# Minibinder design review: NikR

The target is the nickel-responsive transcriptional regulator NikR from Alphaproteobacteria.

Target sequence: MIRTTITLDDELAAQLDAYIARSPGGNRSEAIRDLIRRGLAVEPEAQPDQGCFGVVSCAVDQTMPGLARRLREGRQTRHDGMLFHTSIPINHQETIDIVVMKDNFARVSDYAARLFLERGIRHGTAGLIPIDEHHETHAHEDEEPHSHAHLRVRQGF

Starting binder sequence: NSSLEARVYRLLFEAAQIAIQSGDEEMREEVKEVFDEFEKGLGKGADEDFYQQYIRRLEEIIARRSQ

Predicted complex (target, then binder):
């Protein structure tokens, strides 16, 4: 076990105190260790074929030349995984756009990354929810066998 | 095709998230350029050194943001 002393500037110290106040139990050492783990997170590499839902949102500057067309093409190219899209105007220039997708991690994250890199997109977020899909086969005396897909939310990727 | 390719795409996604969240337009343009270069290079064939190059570049971009 190693003990380490660090110096924080005032702004960072205030941010840390706010984080600790929001943490269950308010344990300073555990909150710091949690932040260190998150900052150092070498996450297990998500498998590209891992199924997930993606809830992707952003603010869109609709006055950017060609942007609306490129965003539409991006959704159409991925039509098999697109479940929902809406564009909510909030003023004469901007919309809040929301997309819900169901696809593998590689495809959802690729969509989100390309969206976030578009000029004219702000406040982009992607909430990824890992899922498992398994199949059950049912057969009755009078029925042909058939398979159903069942989805379950995973603990992690 | 390898776990290295998947790691490049994961780093691209991470870098894109950081760029959009920070509002750092310079970082956004840099990450987009790296993304475009990477995909162009994939079409010409890729070996382990190719992937490692992009992993290193993306890790450096992300690390600069942390400083």
């Amino acid at each position: 076990m190693i003990r380490t002393t660090i110096t924080l500037d005032d702004e960072l110290a205030a941010q840390l105190d706010a984080y600790i106040a929001r943490s269950p139990g308010g344990n300073r050492s555990e909150a710091i260790r949690d932040l260190i783990r998150r900052g150092l997170a070498v996450e297990p590499e998500a498998q590209p074929d891992q199924g997930c839902f993606g809830v992707v949102s952003c603010a869109v500057d609709q006055t950017m030349p060609g942007l609306a067309r490129r965003l539409r093409e991006g959704r159409q190219t991925r039509h098999d995984g697109m479940l929902f899209h809406t564009s909510i105007p909030i003023n004469h220039q901007e919309t809040i756009d929301i997309v819900v997708m169901k696809d593998n991690f590689a495809r959802v994250s690729d969509y989100a990354a390309r969206l976030f890199l578009e000029r004219g997109i702000r406040h982009g977020t992607a909430g990824l929810i890992p899922i498992d899909e398994h199949h059950e086969t049912h057969a009755h005396e009078d029925e042909e066998p058939h398979s159903h897909a069942h989805l379950r939310v995973r603990q992690g990727f | 095709n390898s776990s290295l390719e998947a790691r490049v795409y994961r780093l691209l996604f991470e870098a894109a998230q950081i760029a959009i969240q920070s509002g750092d337009e310079e970082m956004r343009e840099e990450v987009k350029e790296v993304f475009d270069e990477f995909e162009k290079g994939l079409g010409k064939g890729a070996d382990e050194d190719f992937y490692q190059q992009y992993i290193r570049r993306l890790e450096e971009i992300i690390a600069r943001r942390s400083q």

All structures here are computed, and every effect on binding is a prediction drawn from them rather than a measurement.

## 1. A16G

Ala16, in the binder's first helix, rests against target Ala113 and Leu117. The A16G mutant's engagement with the target likely fades sharply, and the starting design remains the baseline. No reliable bound arrangement emerges. Glycine removes a methyl group from a hydrophobic contact and tends to loosen helices, and either effect could be responsible.

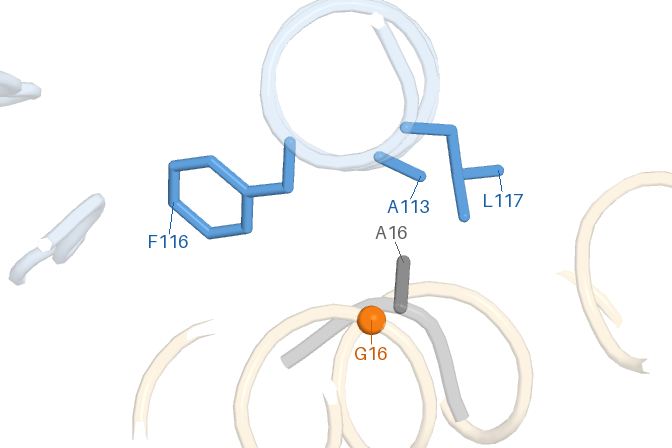
A16G near target Ala113, Phe116 and Leu117, with the old side chain gray, the new one orange and target residues blue. The close-ups each come from a single predicted structure, whose polar contacts are dashed; the description keeps to bonds found in a majority of the models.

## 2. V31A

Val31, in the binder's second helix, also meets target Leu117. V31A likely disfavors complex formation strongly and is dropped. The mutant cannot be placed on the target with confidence. Alanine suits a helix, so the more plausible cost is lost hydrophobic bulk beside Leu117 or between the binder's own helices.

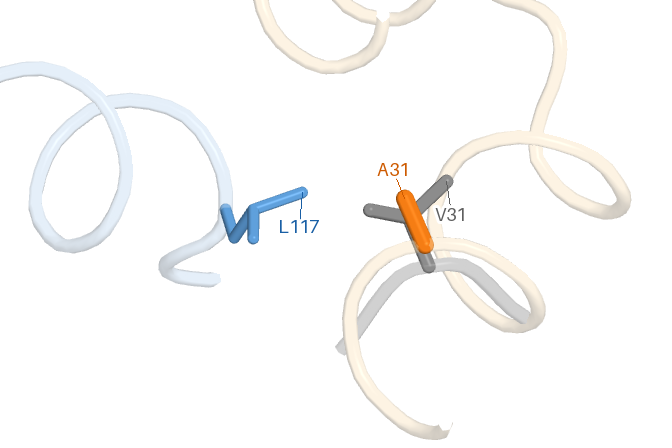
V31A beside target Leu117.

## 3. R7E

Binder Arg7, in the first helix, only grazes target Glu45. Introducing R7E is predicted to decrease affinity greatly, so the baseline stands. The model finds no dependable complex. A negative charge near Glu45 could be repulsive, though so faint a contact hardly explains so large a loss.

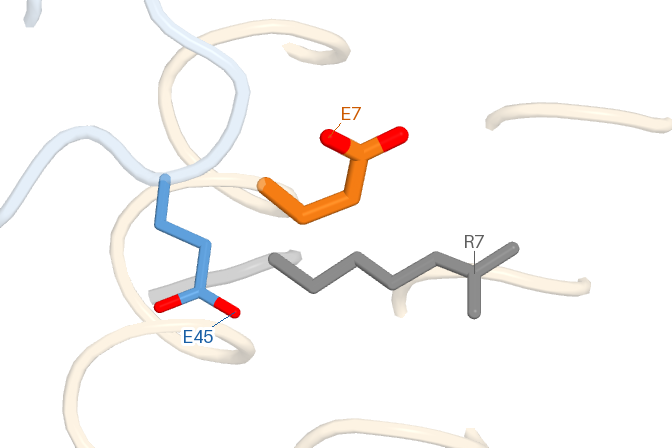
R7E beside target Glu45.

## 4. S3E and A16W

Binder Ser3 brushes target Glu45, while binder Ala16 sits against target Ala113 and Leu117. Predicted affinity for the double mutant goes down steeply, and neither mutation is kept. Its placement is unresolved. Tryptophan is probably too large for the space alanine occupies, and glutamate may repel Glu45, but the effects cannot be separated.

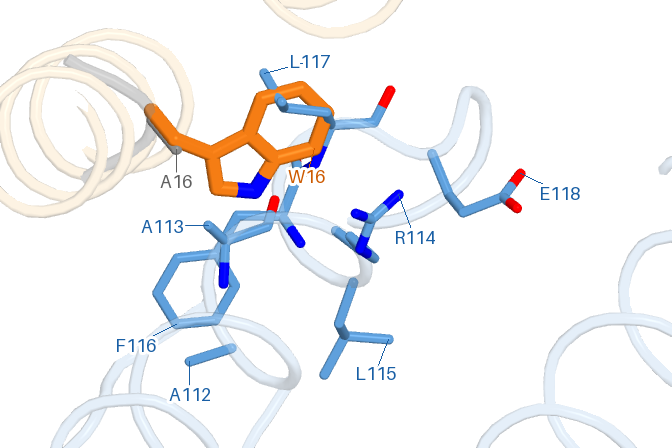
A16W, with the mutant laid onto the earlier design's pose, along target Ala112 to Glu118.

## 5. A16G and E39Q

The glycine mutation at binder Ala16, which contacts target Ala113 and Leu117, is now paired with E39Q. Binder Glu39, in the second helix, forms a salt bridge with target Arg114 and lies near the like-charged Asp110. The pair is predicted to be highly unfavorable for binding and is discarded. Again there is no trustworthy complex. A16G does this alone, so the mutant says little about glutamine at position 39.

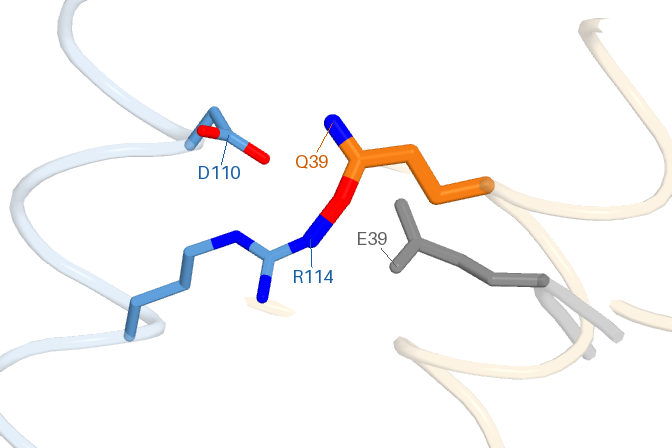
E39Q near target Asp110 and Arg114.

## 6. F35H

Binder Phe35, in the second helix, lies against target Arg114 and Leu117. The F35H mutant shows much poorer predicted binding, leaving the starting design in place. Its position on the target is too uncertain to assign contacts. Histidine keeps a flat ring but adds polar nitrogens, which probably suit the greasy surface around Leu117 badly.

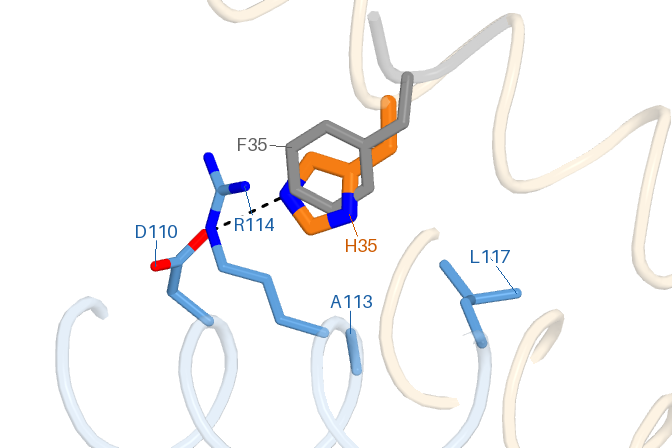
F35H near target Asp110, Ala113, Arg114 and Leu117.

## 7. L12I

Binder Leu12, in the first helix, makes only marginal contact with target Ala113. The L12I mutant's engagement with the target likely intensifies, and it becomes the baseline.

Ile12 lightly touches target Leu117 as well as Ala113. Elsewhere, binder Ala6 loses contact with target Pro48, and binder Glu39 is no longer close to target Asp110. The branched side chain may seat the helices a little differently, but these small changes do not clearly account for the gain.

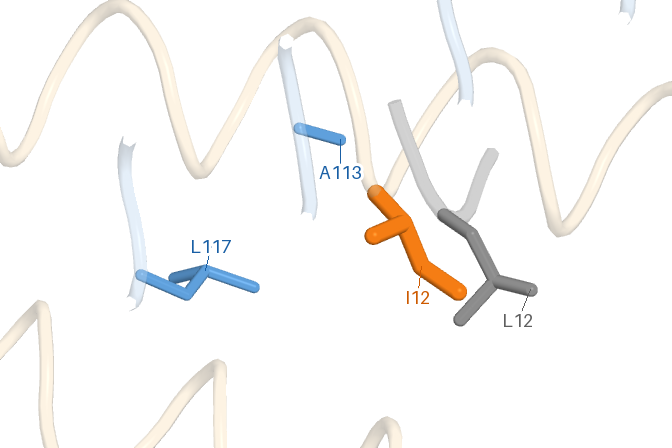
L12I near target Ala113 and Leu117.

## 8. I20S and R28K

Binder Ile20, in the first helix, covers target Phe116 and the loop from Ile121 to Gly124. Binder Arg28, in the second, contacts target Leu117 and hydrogen-bonds to its backbone, but also lies against the positively charged Arg119. Together, I20S and R28K likely favor complex formation, and both join L12I in the baseline.

Ser20 keeps the Phe116 contact, forms a backbone-to-backbone hydrogen bond with target His123 and bonds to the backbone of Gly124. Lys28 stays against Leu117 and hydrogen-bonds to the backbones of target Glu118 and Ile121, without the close approach to Arg119. Binder Ser2 gains a hydrogen bond to target Gln47, and binder Ser2 and Glu5 reach target Pro48. Binder Phe13 loses contact with target Phe105, Ser109 and Ala113.

The target's 118–124 loop appears to reward polar partners for its backbone, and reduced repulsion may help too. Neither mutation can be credited alone.

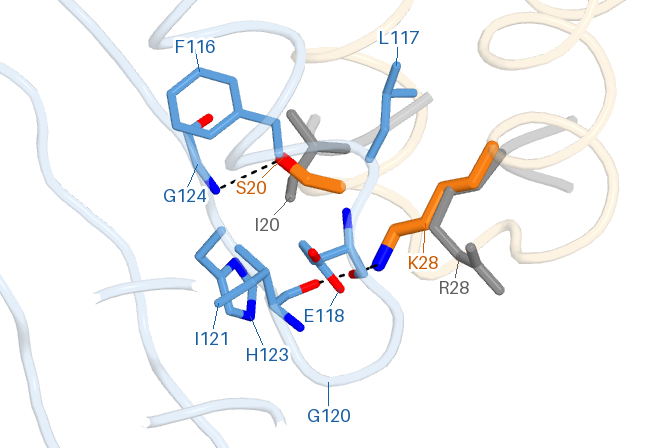
I20S and R28K near target Phe116, Leu117, Glu118, Ile121, His123 and Gly124.

## 9. S3A

Binder Ser3 now skims target Ala46 and Gln47. Introducing S3A is predicted to leave affinity about the same, and the baseline keeps serine. Alanine makes the same faint contacts, suggesting that the hydroxyl contributes little at this edge of the interface.

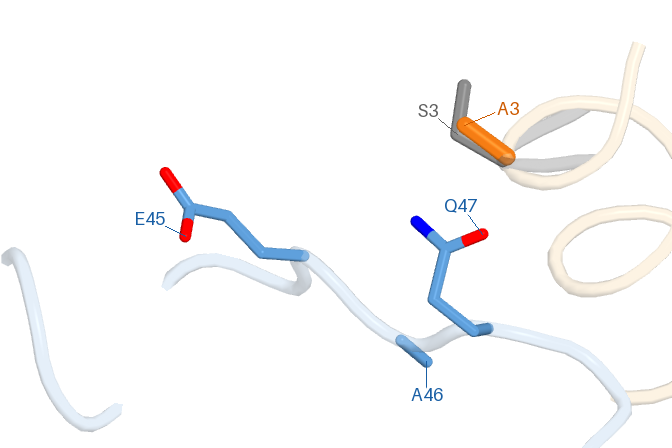
S3A near target Glu45, Ala46 and Gln47.

## 10. E39K

In the current baseline, binder Glu39 pairs with target Arg114 and is again close to Asp110. Predicted affinity for the E39K mutant stays roughly level, so it is not adopted. Lys39 forms a salt bridge with Asp110 instead, and binder Glu25 gains contact with target Arg119. With opposite charges side by side on the target, the reversal probably just trades one partner for another.

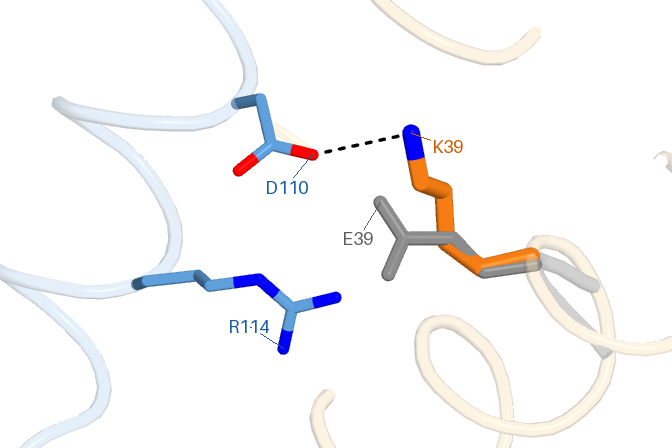
E39K near target Asp110 and Arg114.

## 11. A6R

Binder Ala6 nestles among target Ala46, Gln47, Pro48 and Phe105. A6R is predicted to be unfavorable for binding and is set aside.

Arg6 retains only Pro48, while binder Ser2 and Glu5 lose their contacts with the same target loop. Farther along, binder Phe13 gains target Ser109 and Leu128, and binder Gln21 bonds to target Thr125, apparently without compensating. A long, charged side chain probably fits this compact, largely nonpolar site poorly and displaces the start of the helix.

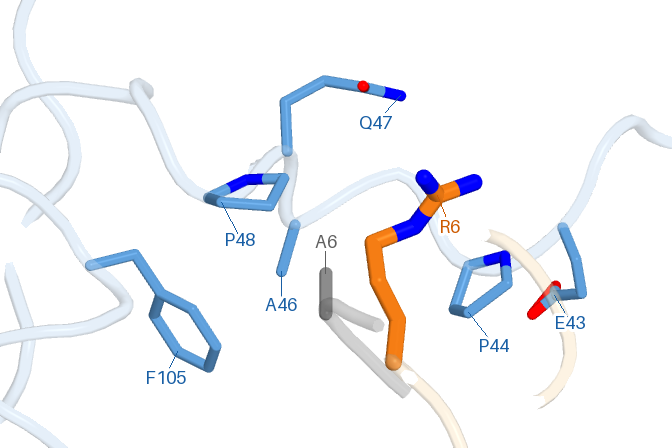
A6R near target Ala46, Gln47, Pro48 and Phe105.

## 12. Q21F

Binder Gln21, toward the end of the first helix, touches target His123 and hydrogen-bonds to the backbone of Gly124. The Q21F mutant shows far poorer predicted binding, so glutamine stays. Phe21 lies against target His123, Gly124 and Thr125, but its ring cannot make the hydrogen bond. Satisfying this backbone seems to matter more than covering it with hydrophobic surface.

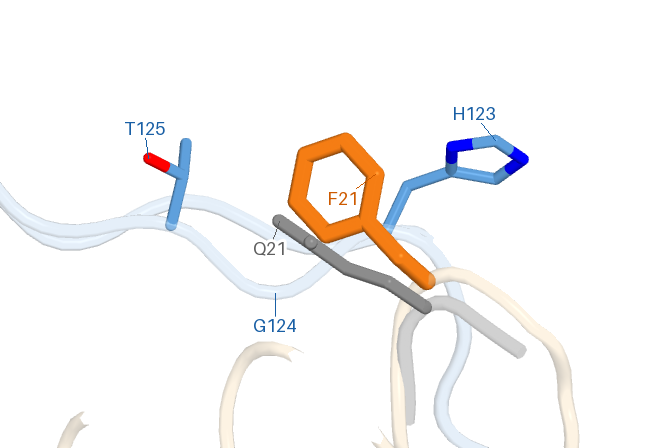
Q21F near target His123, Gly124 and Thr125.

## 13. E5F and K28N

Binder Glu5 rests on target Pro48, and binder Lys28 contacts target Leu117 while bonding to the Glu118 and Ile121 backbones. The double mutant's engagement with the target likely fades greatly, and neither mutation is carried forward.

Phe5 keeps Pro48 and Asn28 keeps Leu117, but the backbone hydrogen bonds from position 28 vanish. Other contacts shift as well: binder Tyr9 moves from target Ala106 to Asp110, binder Phe13 gains Ser109 and Leu128, and binder Phe35 leaves Asp110. Asparagine is probably too short to reach the loop as lysine does, although E5F may share the blame.

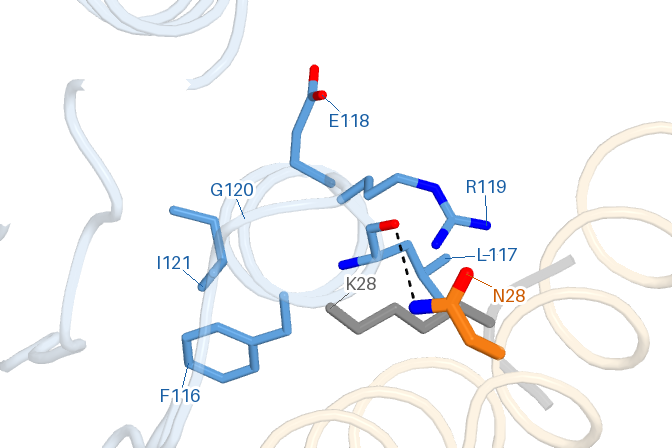
K28N near target Phe116 to Ile121.

## 14. F13L

Binder Phe13, midway along the first helix, contacts Ala112 and Phe116 on a target helix and Ala126 on a strand. F13L likely favors complex formation and enters the baseline alongside L12I, I20S and R28K.

Leu13 keeps those partners and adds target Ser109, Ala113 and Leu128. A hydrogen bond to target Thr125 passes from binder Gln17 to Gln21, binder Ser20 gains target Arg122, and binder Glu25 gains target Arg119. The smaller, more flexible leucine appears to settle between helix and strand better than a rigid ring.

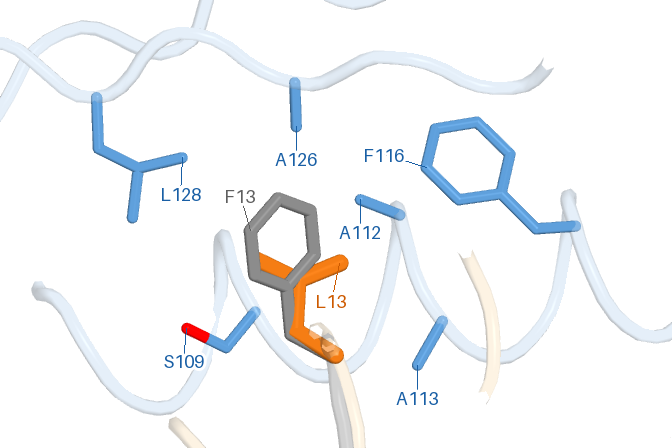
F13L, with the old binder laid onto the new pose, among target Ser109, Ala112, Ala113, Phe116, Ala126 and Leu128.

## 15. A6V

Binder Ala6 still sits among target Ala46, Gln47, Pro48 and Phe105. Introducing A6V is predicted to leave affinity essentially unchanged, so alanine remains.

Val6 holds the same partners. Binder Ser2 and Tyr9 gain contacts with target Gln47 and Phe105, respectively, while binder Ser3, Leu13 and Gln21 lose theirs with target Glu45, Ser109 and His123. The site seems to accept a modest nonpolar enlargement, unlike arginine, without rewarding it.

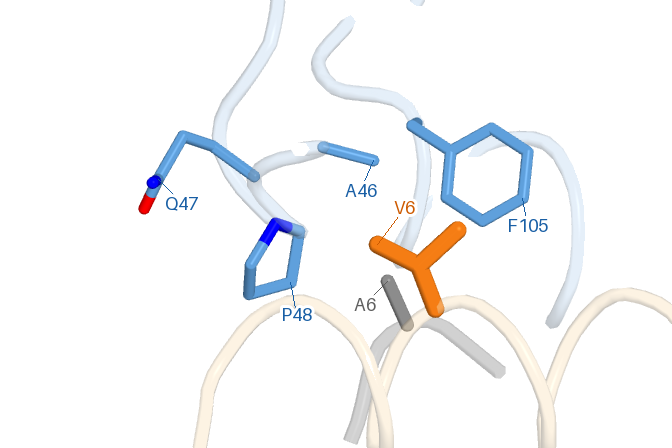
A6V near target Ala46, Gln47, Pro48 and Phe105.

## 16. F35V

Binder Phe35 now spans target Asp110, Ala113 and Arg114. Predicted affinity for the F35V mutant stays about the same, and the baseline is retained.

Val35 only brushes target Asp110, Arg114 and Leu117, and binder Gln21 loses its bond to target Thr125. Set beside F35H, this suggests that nonpolar character matters more than ring size. Histidine was tried on the starting design, however, which may be less tolerant of change.

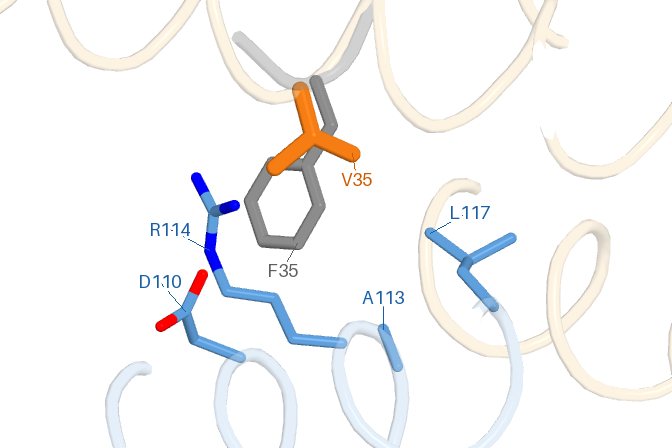
F35V near target Asp110, Ala113, Arg114 and Leu117.

## 17. S2G

Binder Ser2 lies against target Pro48. S2G is predicted to be about neutral for binding and is not kept. Gly2 makes only glancing contact with target Ala46, Gln47 and Pro48, and the bond from binder Gln21 to target Thr125 disappears. This side chain at the binder's tip probably contributes little.

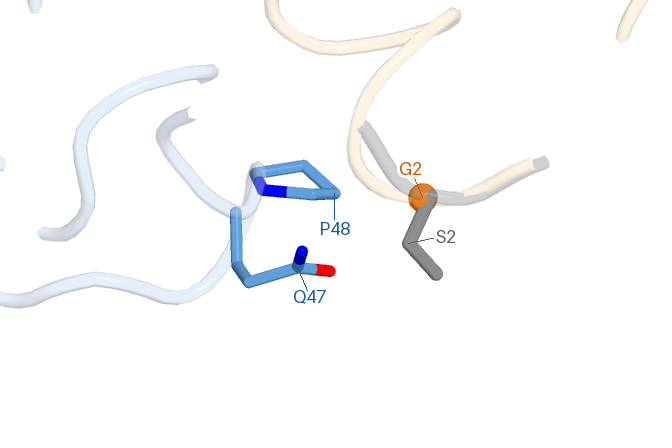
S2G near target Gln47 and Pro48.

## 18. Y9R

Binder Tyr9, in the first helix, contacts target Ala106 and Ser109. The Y9R mutant shows largely unchanged predicted binding, so tyrosine stays.

Arg9 keeps Ala106, gives up Ser109 and forms a salt bridge with target Asp110. Binder Ala6 loses target Pro48, binder Gln21 loses its Thr125 bond, and binder Lys32 is no longer near the like-charged target Arg114. The electrostatic gains may simply offset the lost contacts.

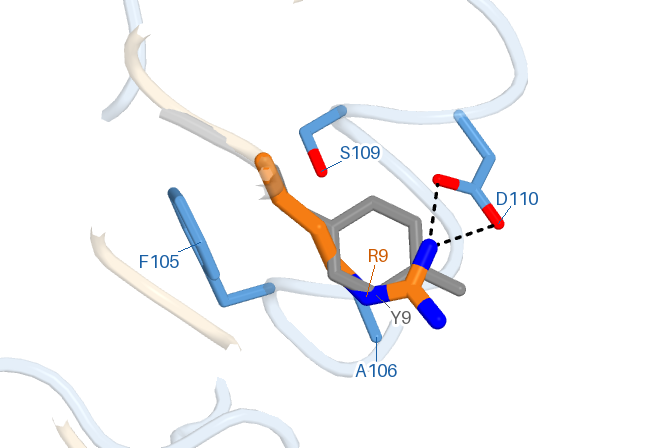
Y9R near target Phe105, Ala106, Ser109 and Asp110.

## The best design

The best design is the baseline from mutant 14, carrying L12I, F13L, I20S and R28K. Its predicted binding is far better than the starting design's, and its interface is modeled with confidence.

Final binder sequence: NSSLEARVYRLILEAAQIASQSGDEEMKEEVKEVFDEFEKGLGKGADEDFYQQYIRRLEEIIARRSQ

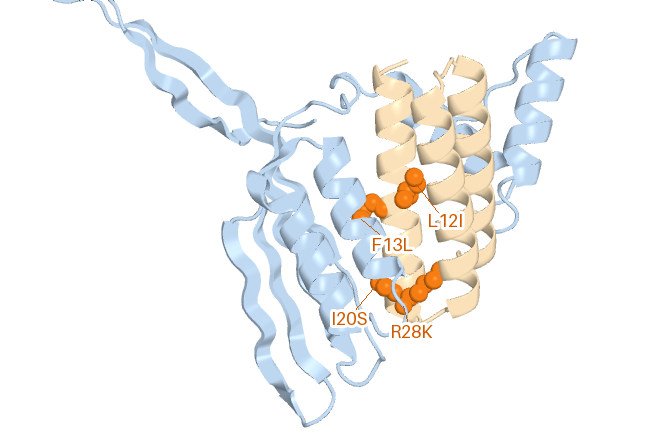
The whole final complex, with the target pale blue, the binder pale orange and side chains that differ from the start as orange spheres.

## What this target wants

The predictions favor closely fitted nonpolar side chains against the target helix bearing Ala113, Phe116 and Leu117. On the binder, that means leucine over phenylalanine at 13, reaching across to the target's strand residues, and isoleucine over leucine at 12. Binder Ala16 and Val31 are best left alone: shrinking either is predicted to be very costly, and tryptophan at 16 is suspect. Binder position 35 tolerates phenylalanine or valine, while histidine fares badly.

Along the target's 118–124 loop and the adjoining strand, the predictions favor hydrogen bonds to the backbone. Binder Ser20 and Lys28, introduced together, supply these alongside Gln17 and Gln21. Avoid an aromatic ring at 21, and be wary of shortening 28.

Near the target's 45–48 loop, the predictions favor a small nonpolar residue at binder position 6 and disfavor arginine there or glutamate at 7. The remaining binder positions tested singly look more permissive: small replacements at 2 and 3, and new salt bridges from 9 or 39 to target Asp110, bring no clear predicted gain or loss.